The surface that this nanobody covers on its target, a DUF7673 domain-containing protein from Burkholderiales, is mostly helical and mixes hydrophobic side chains with acidic ones. All three of the binder's CDR loops reach it, along with a short stretch of framework. The structures and changes in binding described here come from computation, not measurement.

Target sequence: MATLTDKEIEALRRLIGHAKRDSGQSRRVADFLLAWWNAAQCGGFDFTSMWGCDEAIIEDMITVFAFIGRNNAYPDSLGFESDFVAIIHEWRPELEE

Starting binder: QVQLQESGGGLVQPGGSLRLSCAASGDNFRILAMGWYRQAPGHQRELVAVKRVPFPAEYTESVKGRFTISRDNARKMVYLQMNSLKPEDTAVYYCNARTADEDVIGGPSYDYWGQGTQVTVSS

Co-folded model of the target and the binder:
């Protein structure tokens, strides 16, 4: 059973918080997170999009990306489904229909 | 906290059509999934169709091509369009919704069920 460390949980929580806002960085964070959940429906993530994010956000993306690469677990299985549906509501609302 | 109200059941001849509706109401909730289950006398309740965000709709095999689930998220509605109805579709149809509190990160989800609506396919 895959589990997040405390540092990984906090990185993911910060990214979720950013993704729920409506700024240019928020869109980039949402793209990153949704590509993890379901790239086929939500789109992939252009890695150079990180260059438009603050350094703290980039470090959190790296932390979460390392978890993704080492663990075959989706965010809904880790307890974050409602948060990711909230990100869908903000950035991909057509997928709620 | 969330209430589900079904409508649209009834008696129909084989080959006919019905459209079921389900309205979700309550405060401060987010719908993660909505769907339809059915239960015939002497049988266990079985999945018919479900729409779970962000995935495509899923159907039990016996209804594929005949039934269509759809959602209106703004109105918190889910529908089941049932075409080419057969006697074996006779059952009580239940709306189900899985929801979460909008204000909680990493929080739990909850299942809610409607009261059921009877669909009878008979000549």
């Amino acid at each position: 059973m895959a589990t997040l460390t405390d540092k990984e949980i906090e990185a993911l929580r910060r990214l979720i918080g950013h993704a729920k806002r409506d700024s240019g960085q928020s869109r980039r964070v949402a793209d990153f997170l949704l590509a993890w959940w379901n790239a086929a429906q939500c789109g992939g993530f252009d890695f150079t999009s990180m260059w438009g994010c603050d350094e703290a956000i980039i470090e959190d993306m790296i932390t979460v990306f390392a978890f993704i690469g080492r663990n075959n677990a989706y965010p809904d299985s880790l307890g974050f489904e409602s948060d990711f549906v909230a990100i869908i509501h903000e950035w991909r609302p057509e997928l709620e229909e | 906290q969330v209430q589900l109200q079904e409508s649209g059941g009834g008696l129909v001849q084989p080959g006919g059509s019905l459209r079921l509706s389900c309205a979700a109401s309550g405060d401060n909730f987010r719908i993660l999934a909505m769907g339809w289950y059915r239960q015939a006398p002497g049988h266990q309740r079985e999945l018919v169709a479900v729409k779970r965000v962000p995935f495509p709709a899923e159907y039990t095999e016996s209804v594929k091509g005949r039934f269509t689930i759809s959602r209106d998220n703004a109105r918190k509605m889910v529908y089941l369009q049932m075409n080419s109805l057969k006697p074996e579709d006779t059952a009580v149809y239940y709306c189900n919704a899985r929801t979460a509190d909008e204000d909680v990160i990493g929080g739990p989800s909850y299942d809610y069920w409607g009261q059921g609506t009877q669909v009878t396919v008979s000549s």

Residues are numbered sequentially along each chain, not by an antibody scheme. Each mutant is built on the current lead, the best design so far, and compared with it.

The sequence containing p.Val53Arg, p.Phe55Trp and p.Arg98Lys is predicted to bind much more loosely. In CDR2, Arg53 forms a salt bridge with target Glu96 but gives up valine's hydrophobic contacts with target Val85 and Ile88. Binder Trp55 still rests against target Trp37, and Lys98 in CDR3 keeps the salt bridge to target Glu81. The lost packing is a plausible cause, though the edits cannot be separated.

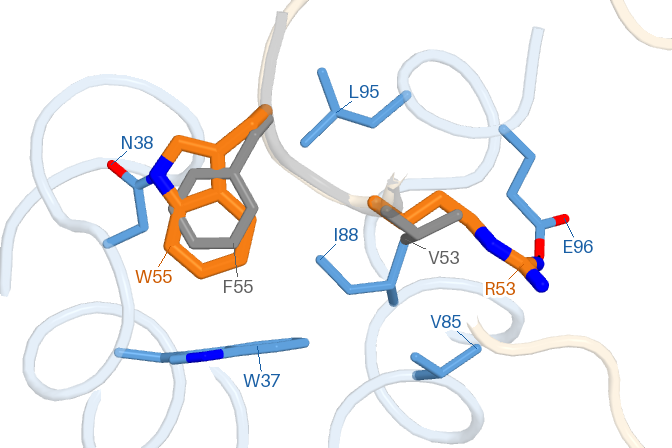
Binder edits p.Val53Arg and p.Phe55Trp near target Trp37, Val85, Ile88 and Glu96, with old side chains gray, new ones orange and target residues blue. The close-ups each come from a single predicted structure, whose polar contacts are dashed; the text counts only contacts that most of the models share.

From what the model says, combining p.Leu32Phe, p.Ile105Met and p.Gly106Asp likely diminishes binding greatly. No reliable pose emerges. In the current lead, Leu32 of CDR1 touches target Glu81, Ser82 and Val85. In CDR3, Ile105 touches target Arg13, Phe80 and Asp83, and the Gly106 backbone hydrogen-bonds to that same Asp83. An aspartate placed there may be repelled.

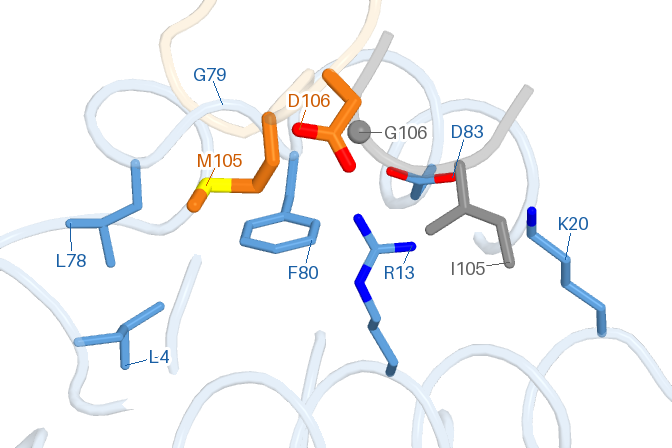
Edits p.Ile105Met and p.Gly106Asp, laid onto the earlier pose, near target Arg13, Phe80 and Asp83.

Relative to the current lead, the set of p.Ile31Tyr, p.Pro54Ile and p.Gly106Gln seems to strongly disfavor complex formation. Again the model cannot place the binder with confidence. Ile31 in CDR1 only grazes target Val85, but Pro54 in CDR2 nestles among target Trp37, Asn38, Cys42, Ile88 and Leu95. Replacing both a proline and a glycine could reshape two contact loops at once.

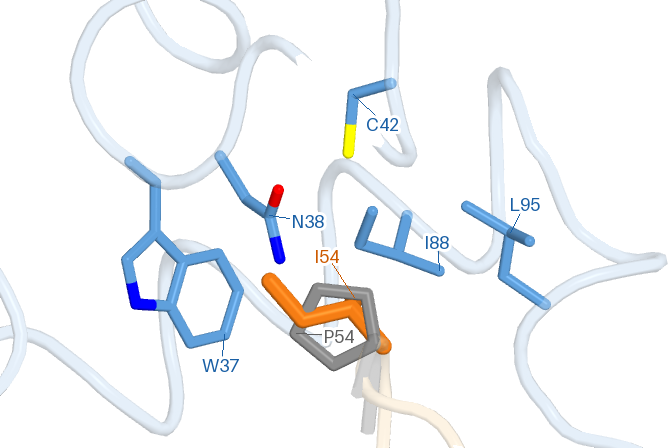
Edit p.Pro54Ile, laid onto the earlier pose, among target Trp37, Asn38, Cys42, Ile88 and Leu95.

Following p.Ala33Ser, p.Glu102Val and p.Pro108Gly, the complex shows improved predicted binding, and this mutant becomes the current lead. Position 33 is in CDR1 and the other two are in CDR3. None touches the target consistently before or after, so contacts do not explain the gain. Removing a negative charge may suit an acidic surface, but no single edit can be credited.

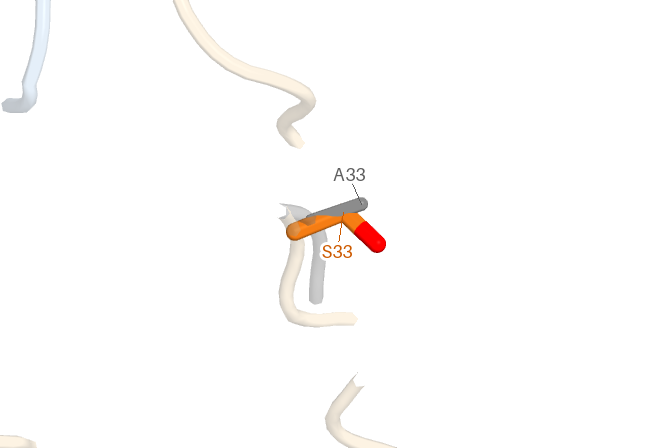
Edit p.Ala33Ser, with no target residue close enough to draw.

The sequence containing p.Lys51Tyr is expected to bind far more loosely. In the current lead, Lys51 of CDR2 hydrogen-bonds to the backbone of target Leu95, whereas tyrosine finds no steady partner. Binder Val53 and Pro54 also lose contact with target Glu96 and Leu95, respectively. New hydrogen bonds from framework Arg71 and Asn73 apparently do not compensate.

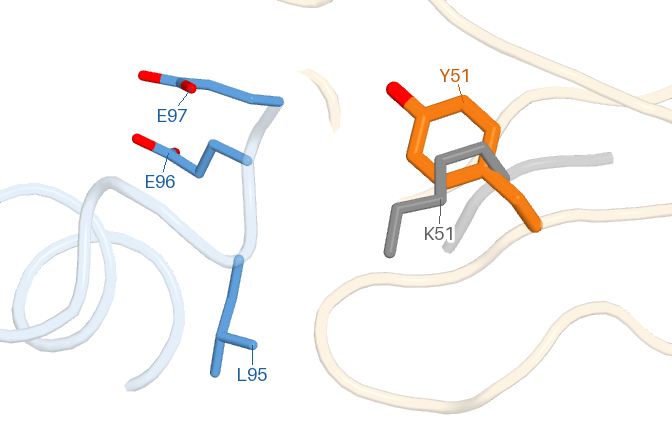
Edit p.Lys51Tyr beside target Leu95, Glu96 and Glu97.

The model suggests that p.Val53Leu likely diminishes binding. Leucine keeps valine's contacts with target Val85, Ile88 and Glu96 and adds Leu95. However, binder Lys51 and Pro54 both lose their hold on that leucine. One extra carbon seems enough to displace the neighbors, showing how a residue can gain a contact at the interface's expense.

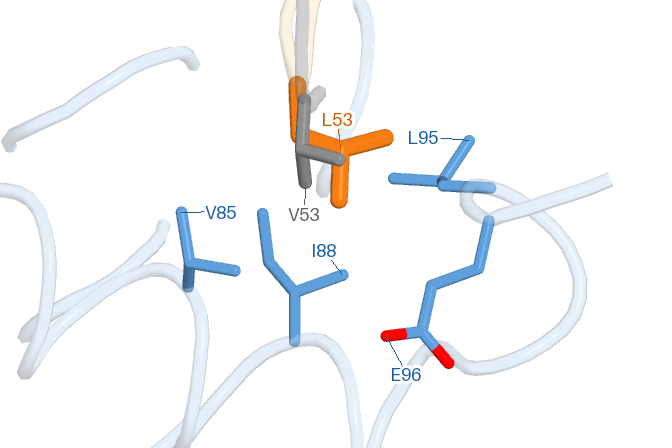
Edit p.Val53Leu among target Val85, Ile88, Leu95 and Glu96.

Compared with the current lead, p.Arg30Phe with p.Lys51Arg and p.Pro54Leu seems, in the model, to strongly disfavor complex formation. In CDR1, Phe30 keeps target Ala86 but trades Val85 for His89. Binder Arg51 loses the bond to target Leu95 and only brushes Glu97. Binder Leu54 gains target Asn38 and Gln41, but both it and Val53 lose target Ile88. The binder appears to loosen its grip on the hydrophobic patch.

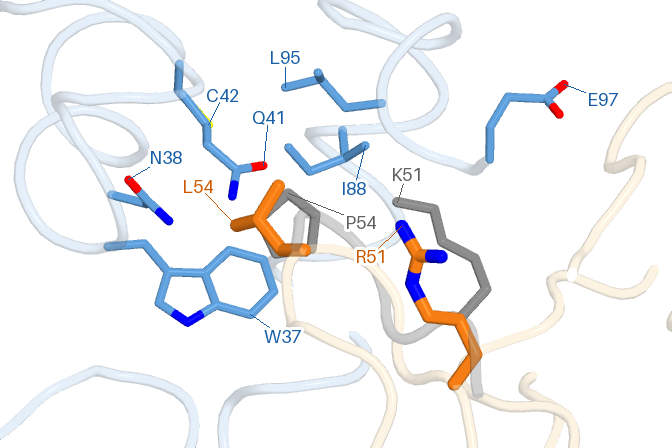
Edits p.Pro54Leu and p.Lys51Arg near target Trp37, Gln41, Ile88, Leu95 and Glu97.

With p.Lys51Trp, the complex shows impaired predicted binding. Tryptophan leans on target Glu96, and binder Phe55 gains contacts with target Trp37 and Asn38. Yet the hydrogen bond to target Leu95 disappears, and binder Val53 and Pro54 shed the same contacts as with tyrosine. The added packing may offset only part of that loss.

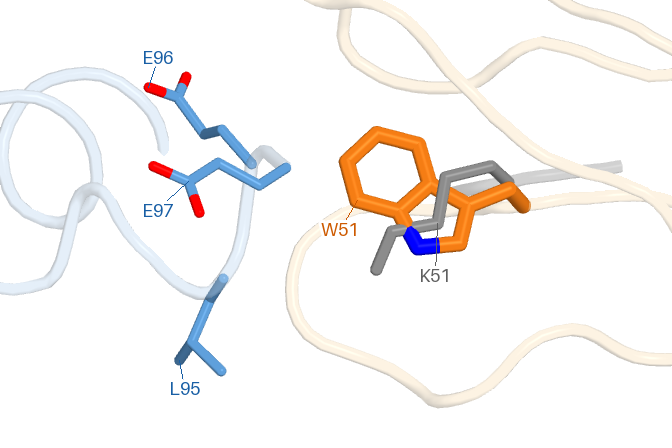
Edit p.Lys51Trp beside target Leu95, Glu96 and Glu97.

The mutant containing p.Leu32His is computed to bind much more loosely. Histidine touches the same target residues as leucine, Glu81, Ser82 and Val85, but binder Arg98 loses its salt bridge to Glu81. A flat, polar ring probably fits here less well than an aliphatic side chain and disturbs the nearby charge pair.

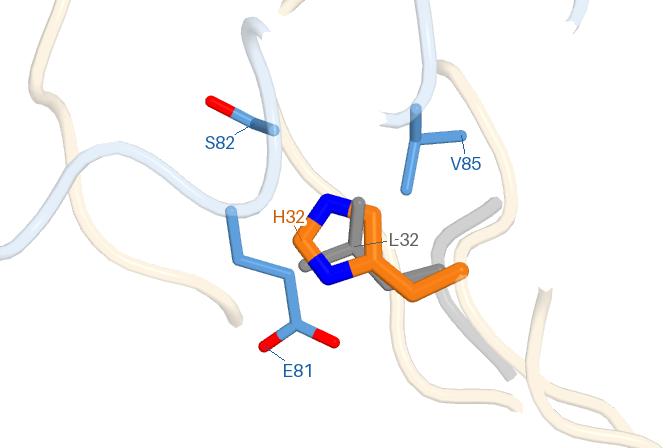
Edit p.Leu32His against target Glu81, Ser82 and Val85.

According to the model, p.Lys51Val likely weakens binding. Valine is short, cannot hydrogen-bond through its side chain and makes no steady target contact. Framework Arg71 takes over the bond to the backbone of target Leu95 while letting go of Glu97. Since a small residue also falls short, bulk alone is unlikely to be the problem at this position.

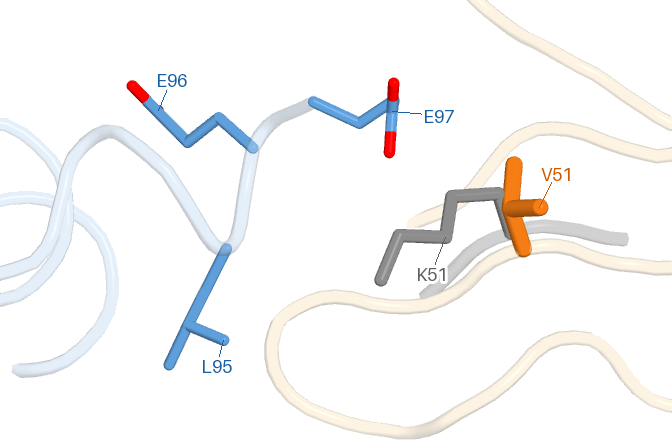
Edit p.Lys51Val beside target Leu95, Glu96 and Glu97.

Against the current lead, p.Lys51Phe is predicted to strongly disfavor complex formation. Like tyrosine, phenylalanine finds no lasting contact and costs binder Val53 and Pro54 one contact each. Every replacement for Lys51 loses its bond to target Leu95, and none of the single edits retains a positive charge near this acidic tail. That suggests lysine's long reach and terminal amine both matter.

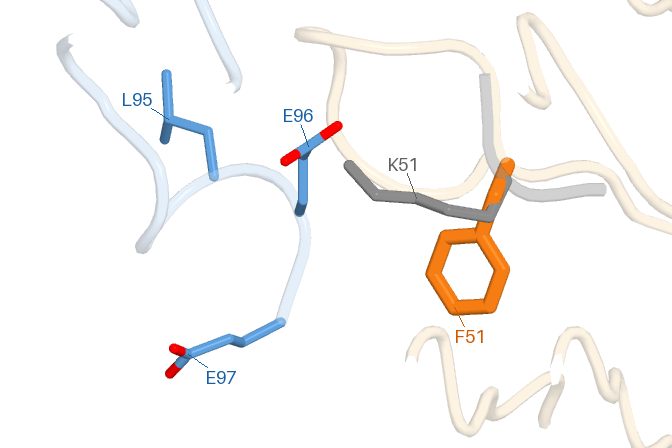
Edit p.Lys51Phe beside target Leu95, Glu96 and Glu97.

After p.Arg98Gly, p.Ala100Gly and p.Gly106Asp, predicted binding is severely impaired, with no trustworthy pose. These CDR3 edits remove the arginine that pairs with target Glu81, trim an alanine that just reaches target Ser82, and put an acid beside target Asp83. A floppier, more negative loop is probably a poor match for this surface.

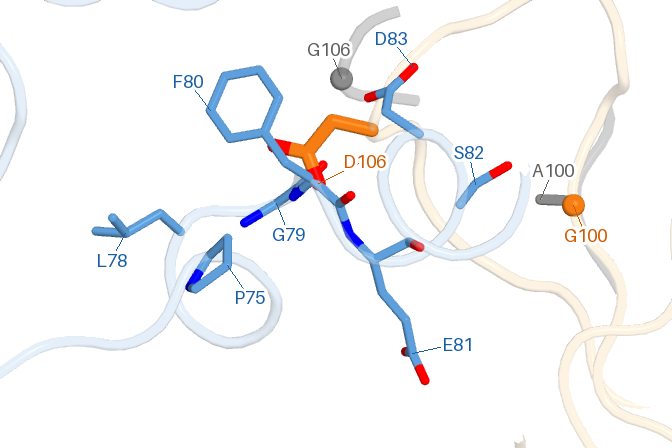
Edits p.Gly106Asp and p.Ala100Gly, laid onto the earlier pose, near target Glu81, Ser82 and Asp83.

The sequence containing p.Pro54Trp is predicted to bind far more loosely, and its placement is uncertain. The compact proline ring sits among target Trp37, Cys42, Ile88 and Leu95 while restraining the CDR2 backbone. Tryptophan is much larger and lacks that restraint, so both fit and loop shape may suffer.

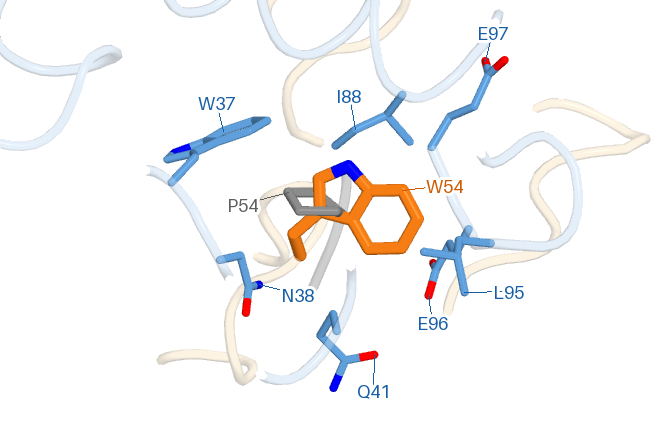
Edit p.Pro54Trp near target Trp37, Ile88 and Leu95.

From the model's output, p.Arg52His together with p.Ile105His and p.Gly106Tyr likely reduces binding sharply. No dependable pose is found. Arg52 in CDR2 forms salt bridges with target Asp76 and Glu81, which a shorter, mostly neutral histidine is unlikely to maintain. The other edits put rings where the CDR3 backbone approaches closely enough to hydrogen-bond to target Arg13 and Asp83.

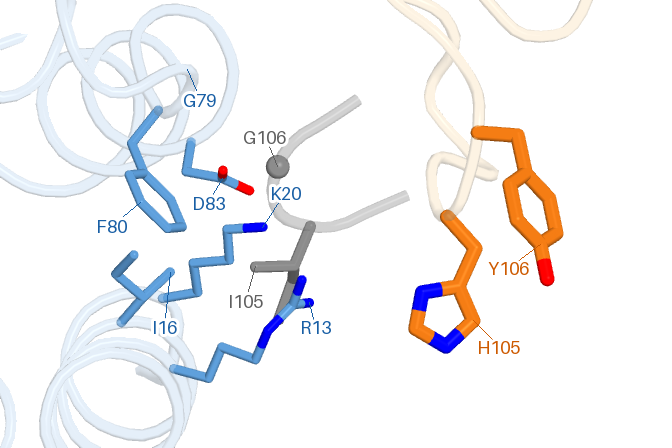
Edits p.Ile105His and p.Gly106Tyr, laid onto the earlier pose, near target Arg13, Phe80 and Asp83.

Relative to the current lead, p.Ile105Met seems to favor the modelled complex, and it is carried forward. Methionine keeps contact with target Arg13 and Asp83 and reaches Ile16, while giving up Phe80 and the backbone bond to Arg13. Its flexible, unbranched chain may fit this spot better. The earlier failure of a mutant containing it therefore probably reflects p.Leu32Phe, p.Gly106Asp or the combination.

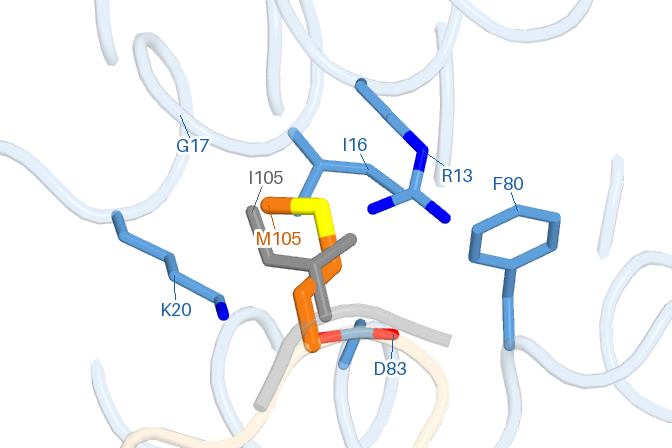
Edit p.Ile105Met among target Arg13, Ile16, Phe80 and Asp83.

Following p.Ala57Pro, the complex shows improved computed binding, and this mutant becomes the current lead. Neither residue touches the target steadily, so contacts offer no explanation. Proline may stiffen CDR2 just beyond binder Pro56, which lies against target Gln41.

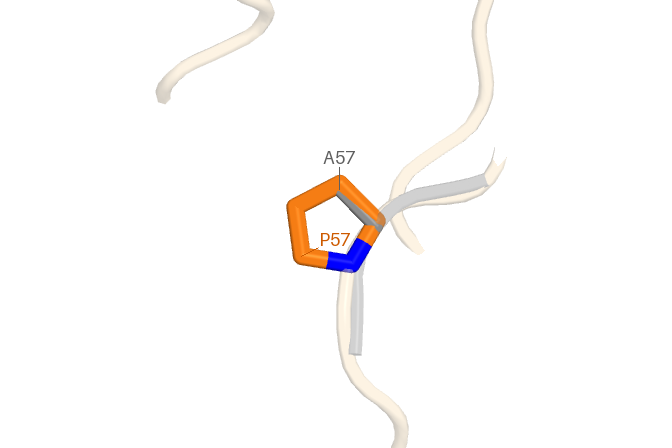
Edit p.Ala57Pro, with no target residue close enough to draw.

The sequence containing p.Arg98Ile is expected to bind much more loosely. Isoleucine cannot form the salt bridge to target Glu81 and finds no other steady contact. The pose shifts, binder Val53 leaves target Val85, and framework Asn73 loses a backbone hydrogen bond to target Glu97. The arginine thus seems to help position the whole binder.

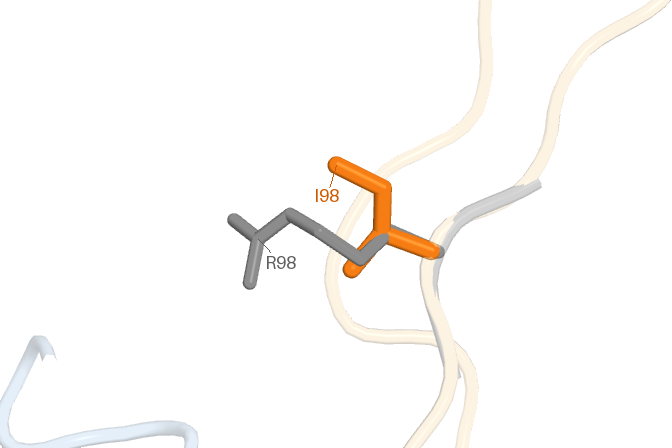
Edit p.Arg98Ile, with the old binder laid onto the new pose and no target residue close enough to draw.

The best design carries p.Ala33Ser, p.Ala57Pro, p.Glu102Val, p.Ile105Met and p.Pro108Gly. It is predicted to bind far better than the starting nanobody, with a confidently modelled interface.

Final sequence: QVQLQESGGGLVQPGGSLRLSCAASGDNFRILSMGWYRQAPGHQRELVAVKRVPFPPEYTESVKGRFTISRDNARKMVYLQMNSLKPEDTAVYYCNARTADVDVMGGGSYDYWGQGTQVTVSS

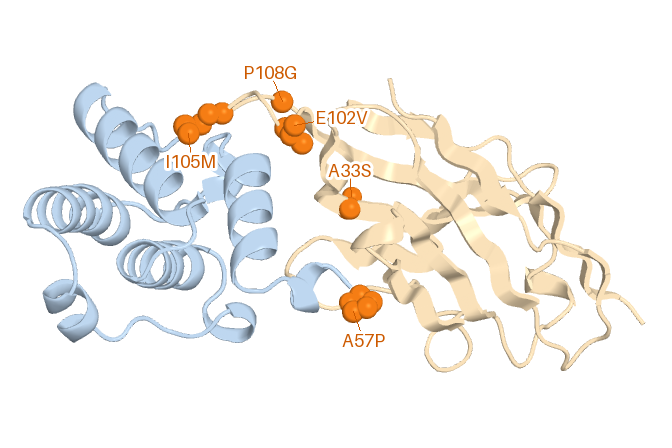
The final complex, with the target pale blue, the binder pale orange and side chains that differ from the start as orange spheres.

Against this target, the predictions favor long, positive side chains facing the acidic regions: binder Arg98 at target Glu81, Arg52 at Asp76 and Glu81, and Lys51 at the Leu95 backbone. They favor compact hydrophobic residues, binder Val53 and Pro54, on the patch around target Ile88, and an aliphatic Leu32 beside target Val85. Binder position 105 does best with a flexible methionine reaching target Ile16. Gly106 and Arg52 appear worth keeping, although both are only ever replaced alongside other edits.

The predictions discourage enlarging binder residues 53 and 54, replacing Lys51 or Arg98, and putting histidine at 32. They also hint that acids near target Asp83 are best avoided. Apart from methionine at 105, the modelled gains come from loop positions that support the interface without steadily touching the target.